Student: The target is a DUF3168 domain-containing protein from Bacillales, possibly just one domain of it. Its site spans helices, strands and the adjoining loops.

Target sequence: MSLVFGALQKAILDRLRSDVAVTSLLNQEKNTKGIYDYVTESTVYPYIVIGEPRVDAFSVKTEDVKDYSVTLHIWSNYKGNSEVYKILSAIYESLKYKLKISGYTTVKTSCNDTRVFTDIDGIHRHGVFTLKISLQKEK

Starting minibinder, our first reference: GINEEGLERLSQEEIIENARKFRKPFKRFIREAESPEDAREAYEAGIKILRSMDPRSEEALKVKRESMSELKKAAEEAIKKLQ

The predicted pose of the binder on its target:
């Protein structure tokens, strides 16, 4: 993972783990607080998985400003969509303030996409929240 | 600006963009709800997000109000249809 990807992922993880409005809606694992960069089949619902960041090659600019995206995955075993909706709302309320990424200035932040899927078992729900963030490298 | 908790706010242009991009999926969640309770919860989640926005320009205020109104109308229609 590149230095900027690691810093971006850490900034999101720290923001969400420090926000009781988010963590109170998730499983109560002491160390992770329900937020992971990797999970197994034994991971207790509900939880958030932070996907690996990516650079949007079509958005590269001349002033060292690059566009990044990070996808957050919400997993729930509540039969219905309400648990995922509450977690999505809490995620947005936490991430609507600019993240501080060491070595970079945050130029723009947007919520680019939000979706909810029902698994084929009709029980599990998968929420998707994509954050787009433009960073300018500091001298 | 910085809020009371030391967190840096989004710009008015970012608020407008987020409100516009956000209302469409929440209208869909409301319209596709399978029960009045699910429709209401989709609506409440979307309204909570819109209420948390801090618009200060006339355009941002208008977009926030329009977005909240669209979700309210979608919820009223969905709940009536499901009753």
């Amino acid at each position: 993972m590149s230095l900027v990807f690691g810093a971006l992922q850490k900034a999101i993880l720290d923001r969400l783990r420090s926000d009781v409005a988010v963590t109170s809606l998730l499983n109560q694992e002491k160390n992770t607080k329900g937020i992971y960069d990797y999970v197994t089949e034994s991971t207790v619902y509900p939880y958030i998985v932070i996907g690996e960041p990516r650079v949007d090659a079509f958005s590269v600019k001349t002033e060292d400003v690059k566009d990044y995206s990070v996808t957050l995955h919400i997993w729930s075993n509540y039969k219905g969509n309400s648990e995922v909706y509450k977690i999505l709302s809490a995620i947005y309320e936490s991430l609507k303030y600019k993240l501080k990424i060491s070595g970079y200035t945050t130029v723009k932040t947007s919520c680019n996409d939000t979706r909810v899927f029902t698994d084929i078992d009709g029980i599990h729900r998968h929420g998707v929240f994509t954050l787009k963030i433009s960073l300018q490298k500091e001298k | 600006g910085i809020n009371e908790e030391g967190l840096e706010r989004l710009s008015q242009e970012e608020i407008i963009e987020n409100a516009r991009k956000f209302r469409k999926p929440f209208k869909r969640f409301i319209r596709e709800a399978e029960s009045p309770e699910d429709a209401r919860e989709a609506y409440e989640a979307g309204i909570k997000i819109l209420r948390s926005m801090d618009p200060r320009s006339e355009e941002a205020l208008k977009v926030k109000r329009e977005s909240m109104s669209e979700l309210k109308k979608a919820a009223e229609e969905a709940i009536k249809k499901l009753q």

How do they meet?

Tutor: The binder's opening loop lies against target Y97 and K98, helix 1 follows the strand from K108 to V116, and helix 2 covers the helix bearing Y85 and Y92. All structures and outcomes here are computed, not measured.

Student: The first candidate has L7Y and N18A. Binder L7 rests against target Y97, and N18 hydrogen-bonds to the target's C111 backbone. What happens?

Tutor: It is far inferior by the score, and no reliable pose emerges. Alanine cannot make that side-chain bond, but either swap could be responsible.

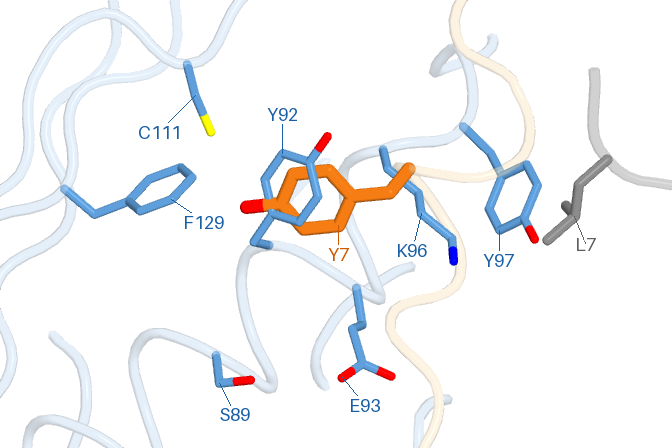
L7Y laid onto the earlier pose near target Y92, K96 and Y97, with the old side chain gray, the new orange and target residues blue. The close-ups each come from a single predicted structure, whose polar contacts are dashed; some don't hold up in repeat predictions, and the text doesn't count them.

Student: What about P25Y and E41D? In helix 1, P25 touches target T114; in helix 2, E41 touches target S82.

Tutor: The modelled interface improves, making this the reference. Y25 lies along target N112 to T114, hydrogen-bonding to the N112 and D113 backbone, while D41 contacts target S82 and Y85. Tyrosine's ring and hydroxyl plausibly suit an exposed strand, though neither swap is isolated.

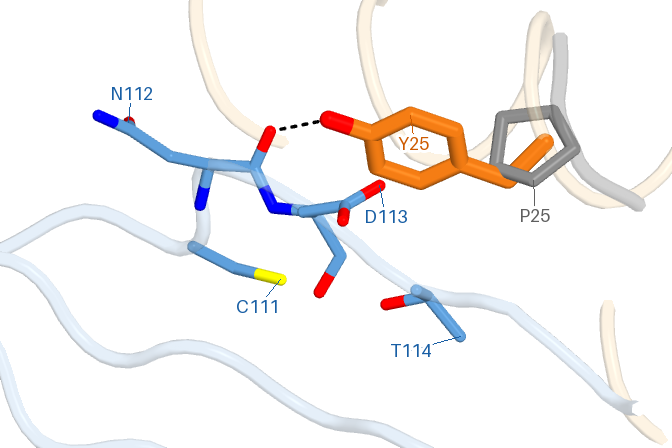
P25Y beside target C111, N112, D113 and T114.

Student: And L7E alone, changing the leucine against target Y97?

Tutor: The modelled interface deteriorates sharply. E7 forms a salt bridge with target R15 instead, which apparently cannot replace nonpolar packing against the aromatic ring.

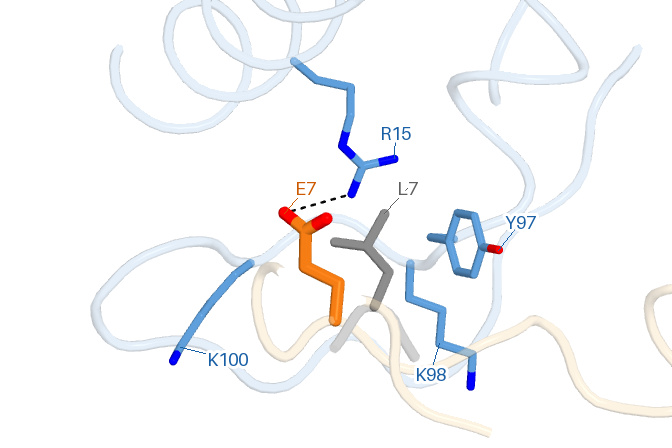
L7E near target R15, Y97 and K98.

Student: Take R9Q with E14W. Binder R9 contacts target Y97, while E14 meets target K108 and bonds to the T109 backbone.

Tutor: By the score, that pair is much inferior. The binder shifts, Q9 has no stable partner, and binder N3 leaves Y97. W14 still touches K108 but lacks the backbone bond, so several losses may contribute.

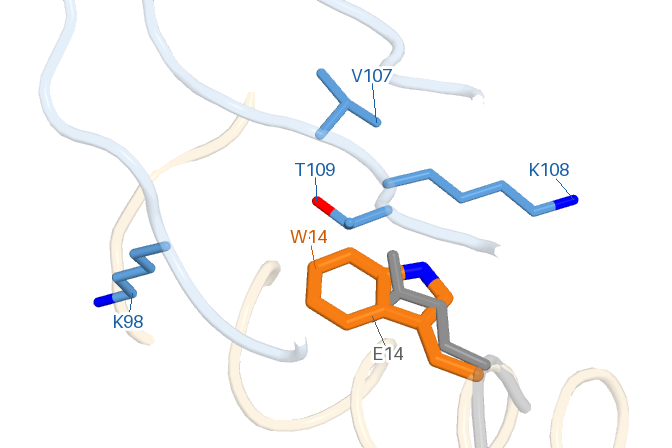
E14W near target K98, K108 and T109.

Student: How about F26A and K48R? Binder F26 only grazes target Y85, and K48 brushes target S89 and E93.

Tutor: The candidate is far inferior by the score and cannot be placed with confidence. Such light contacts don't explain that; perhaps F26 supports the binder's own fold.

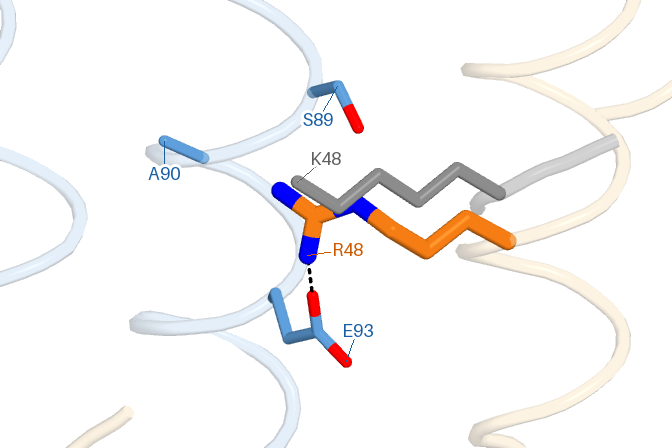
K48R near target S89, A90 and E93.

Student: Next come E8I and E17V. Binder E8 lies against target K98, their backbones hydrogen-bonded, and E17 forms a salt bridge with target K108.

Tutor: Here the modelled interface deteriorates greatly. I8 keeps the backbone bond and also reaches target K100, but V17 has no lasting contact. The lost bridge is the likelier cause, despite new polar contacts from binder N3 and E14.

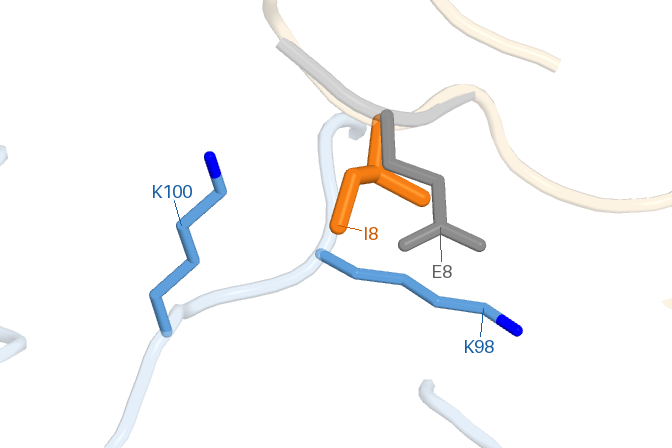
E8I beside target K98 and K100.

Student: What does F26W do, enlarging the ring that skims target Y85?

Tutor: It leaves the design far inferior by the score. W26 reaches target L88 and T114, but binder F22 loses target C111 and F129, and binder Y25 loses T114. The bulkier ring seems to displace useful neighbours.

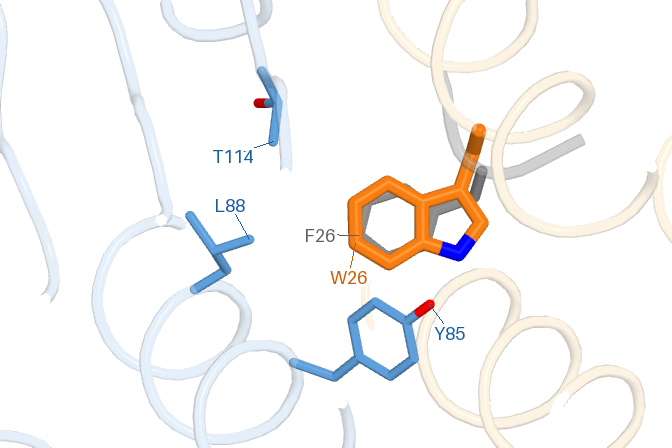
F26W near target Y85, L88 and T114.

Student: And F22Y? That helix 1 phenylalanine nestles against target Y92, C111 and F129.

Tutor: The modelled interface deteriorates markedly. Y22 retains Y92 and C111 but loses F129, suggesting that a hydroxyl fits poorly in this largely nonpolar spot.

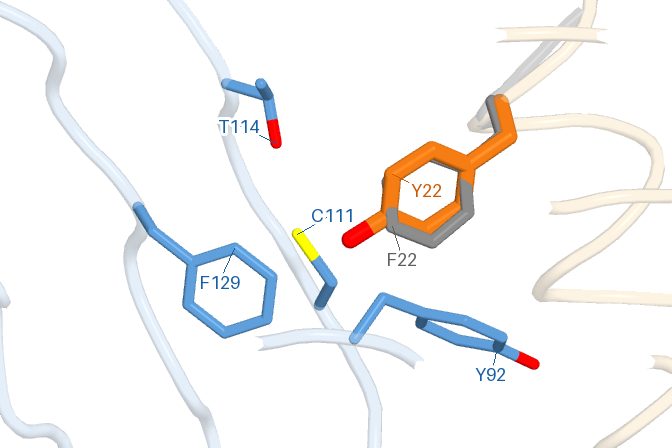
F22Y among target Y92, C111 and F129.

Student: Consider L7A with E17K, where leucine contacts target Y97 and glutamate pairs with target K108.

Tutor: This candidate is much inferior by the score, with no dependable pose. Alanine offers less packing surface and lysine could repel K108, but their effects cannot be separated.

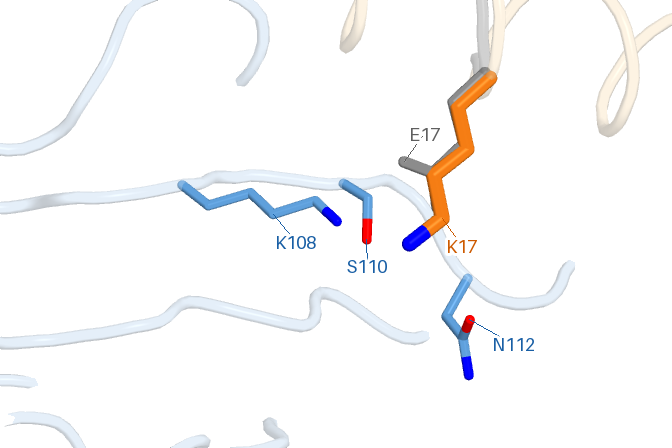
E17K near target K108, S110 and N112.

Student: What of E5F and N18E? Loop residue E5 has no regular partner; binder N18 touches target Y92 and bonds to the C111 backbone.

Tutor: The pair is superior by the score, and both swaps enter the reference. E18 keeps those contacts, adds a hydrogen bond to Y92 and touches target S110. Binder R28 and E8 gain salt bridges to target D113 and K98 respectively, although the loop loses some contacts. F5 finds no steady partner, so E18 looks more important, without proof.

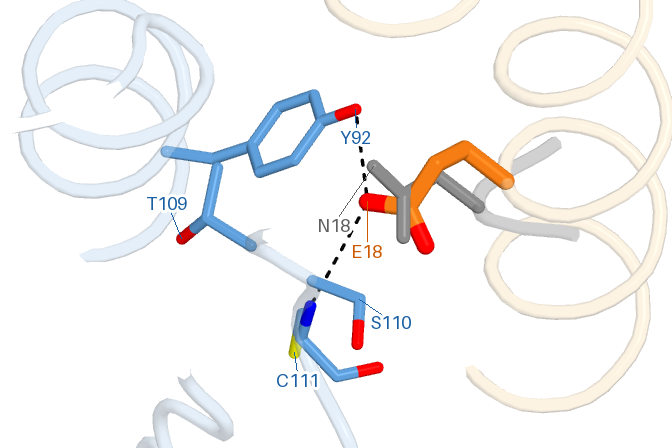
N18E beside target Y92, S110 and C111.

Student: Then D38N? In helix 2, D38 sits against target N81 and hydrogen-bonds to its backbone.

Tutor: The modelled interface deteriorates severely. N38 merely brushes target G80, N81 and Y85, and binder E18 and F29 lose some packing. The carboxylate probably accepts that backbone bond better than an amide does.

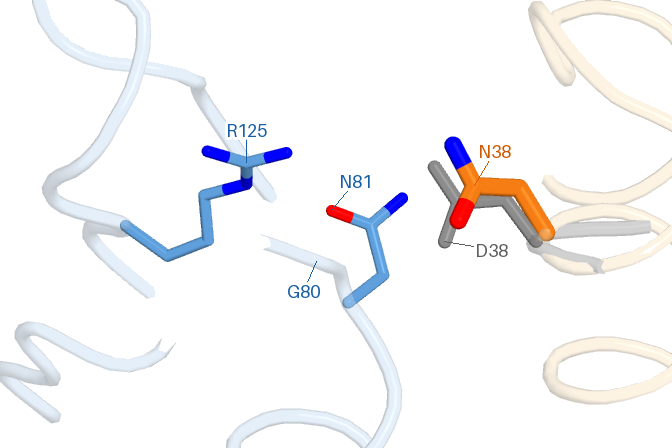
D38N near target G80, N81 and R125.

Student: Suppose L7V accompanies Y25W. L7 touches target Y97, and Y25 bonds to the target backbone from C111 to D113.

Tutor: The result is far inferior by the score, and its placement is uncertain. Tryptophan lacks the hydroxyl and valine has less reach than leucine; either might matter.

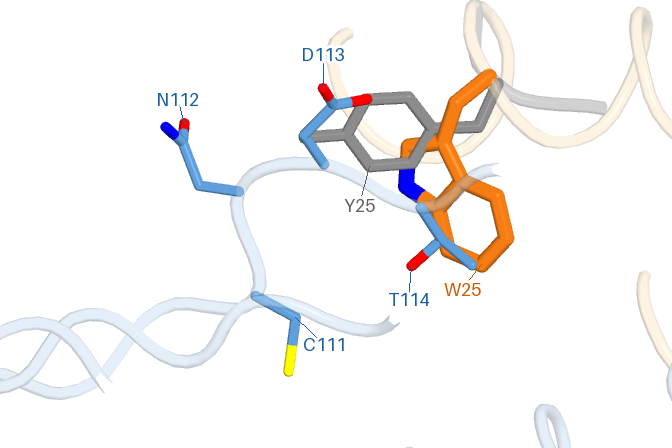
Y25W beside target C111 through T114.

Student: How do D38L and A42L fare? D38 holds target N81, and nearby A42 faces target Y85.

Tutor: They are greatly inferior by the score, yielding no trustworthy pose. Leucine cannot make aspartate's hydrogen bond, and at position 42 it may crowd Y85.

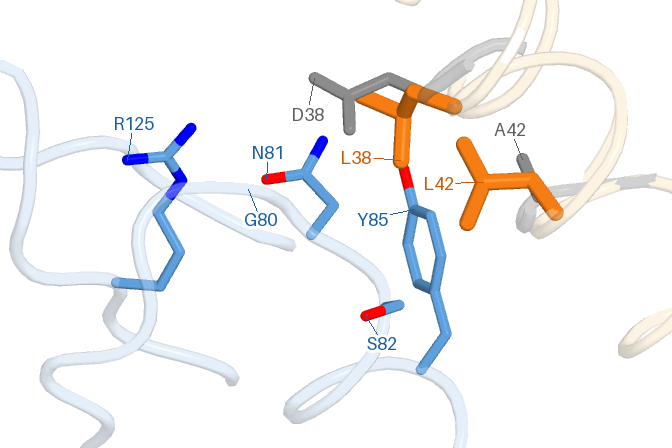
D38L and A42L laid onto the earlier pose near target N81, S82 and Y85.

Student: And E8M with L10M? In the loop, E8 has its salt bridge to target K98, while L10 lightly touches target Y92 and K96.

Tutor: The modelled interface is essentially unchanged in quality, so the reference stays. M8 contacts K98 without the bridge, and M10 rests on K96. That bridge may be dispensable, or the packing may compensate.

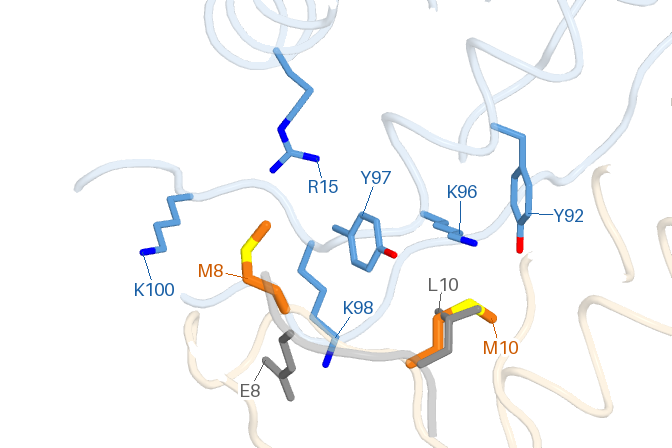
E8M and L10M near target Y92, K96 and K98.

Student: What about E18R and R28K? E18 bonds to target Y92 and C111. R28 pairs with target D113 and bonds to the T114 backbone, close to the like-charged R115.

Tutor: By the score this is far inferior, and no pose is convincing. Arginine cannot stand in for glutamate as a hydrogen-bond acceptor, and lysine offers fewer donors than arginine, so both networks may suffer.

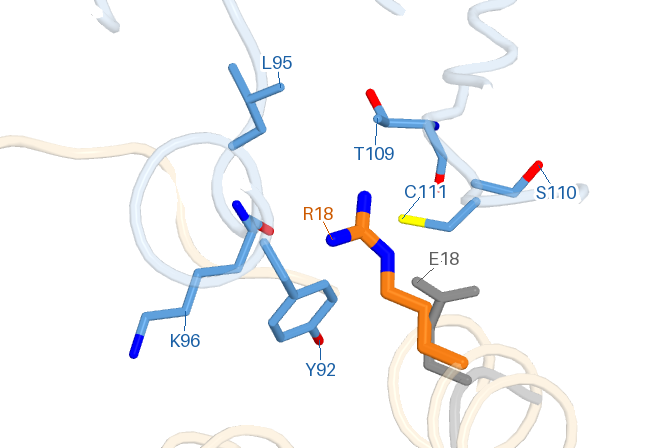
E18R near target Y92, K96 and C111.

Student: And R9G, where the loop arginine just grazes target Y97?

Tutor: The modelled interface improves, and this becomes the reference. The G9 backbone hydrogen-bonds to target K98. Binder E8 regains its backbone bond to K98, E14 takes over the salt bridge, and N3 returns to Y97. Glycine's flexibility probably lets the loop settle closer.

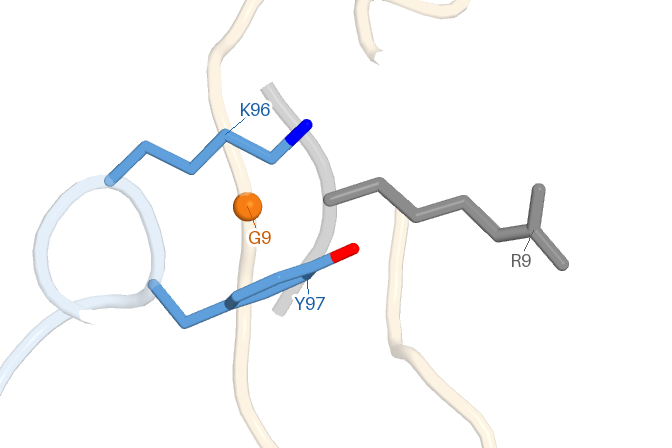
R9G near target K96 and Y97.

Student: Which design comes out best overall?

Tutor: That one, carrying E5F, R9G, N18E, P25Y and E41D. It is far superior to the start by the score, with a confidently predicted interface.

Final sequence: GINEFGLEGLSQEEIIEEARKFRKYFKRFIREAESPEDARDAYEAGIKILRSMDPRSEEALKVKRESMSELKKAAEEAIKKLQ

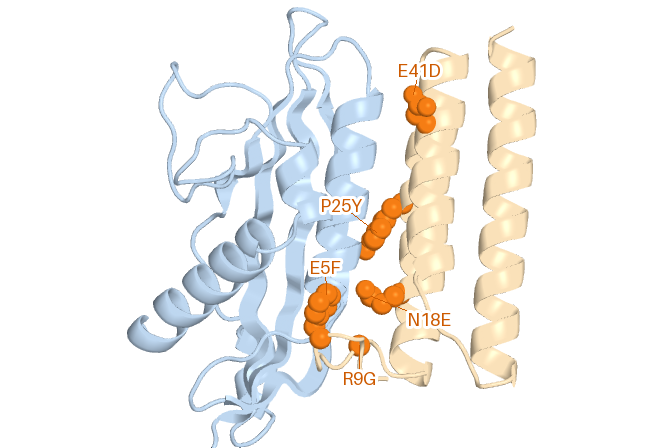
The final complex, with the target pale blue, the binder pale orange and side chains that differ from the start as orange spheres.

Student: So what does this target want from a binder?

Tutor: In the loop, the predictions favor leucine at 7 against target Y97, and glycine at 9, with backbone bonds to target K98. Along helix 1, they favor acidic E14 and E17 facing target K98 and K108, E18 bonding to target Y92 and C111, and Y25 and R28 gripping the strand backbone. Binder F22 and F29 supply aromatic packing around target Y92 and Y85. In helix 2, they favor D38 at target N81, with small A42 and A45 retained against Y85, nonpolar I49 against Y92, and K48 paired with target E93.

They disfavor a negative charge at 7, a hydroxyl at 22, a larger ring at 26 and an amide at 38. Positive charges at 17 and 18 also look risky, though that evidence comes only from paired swaps.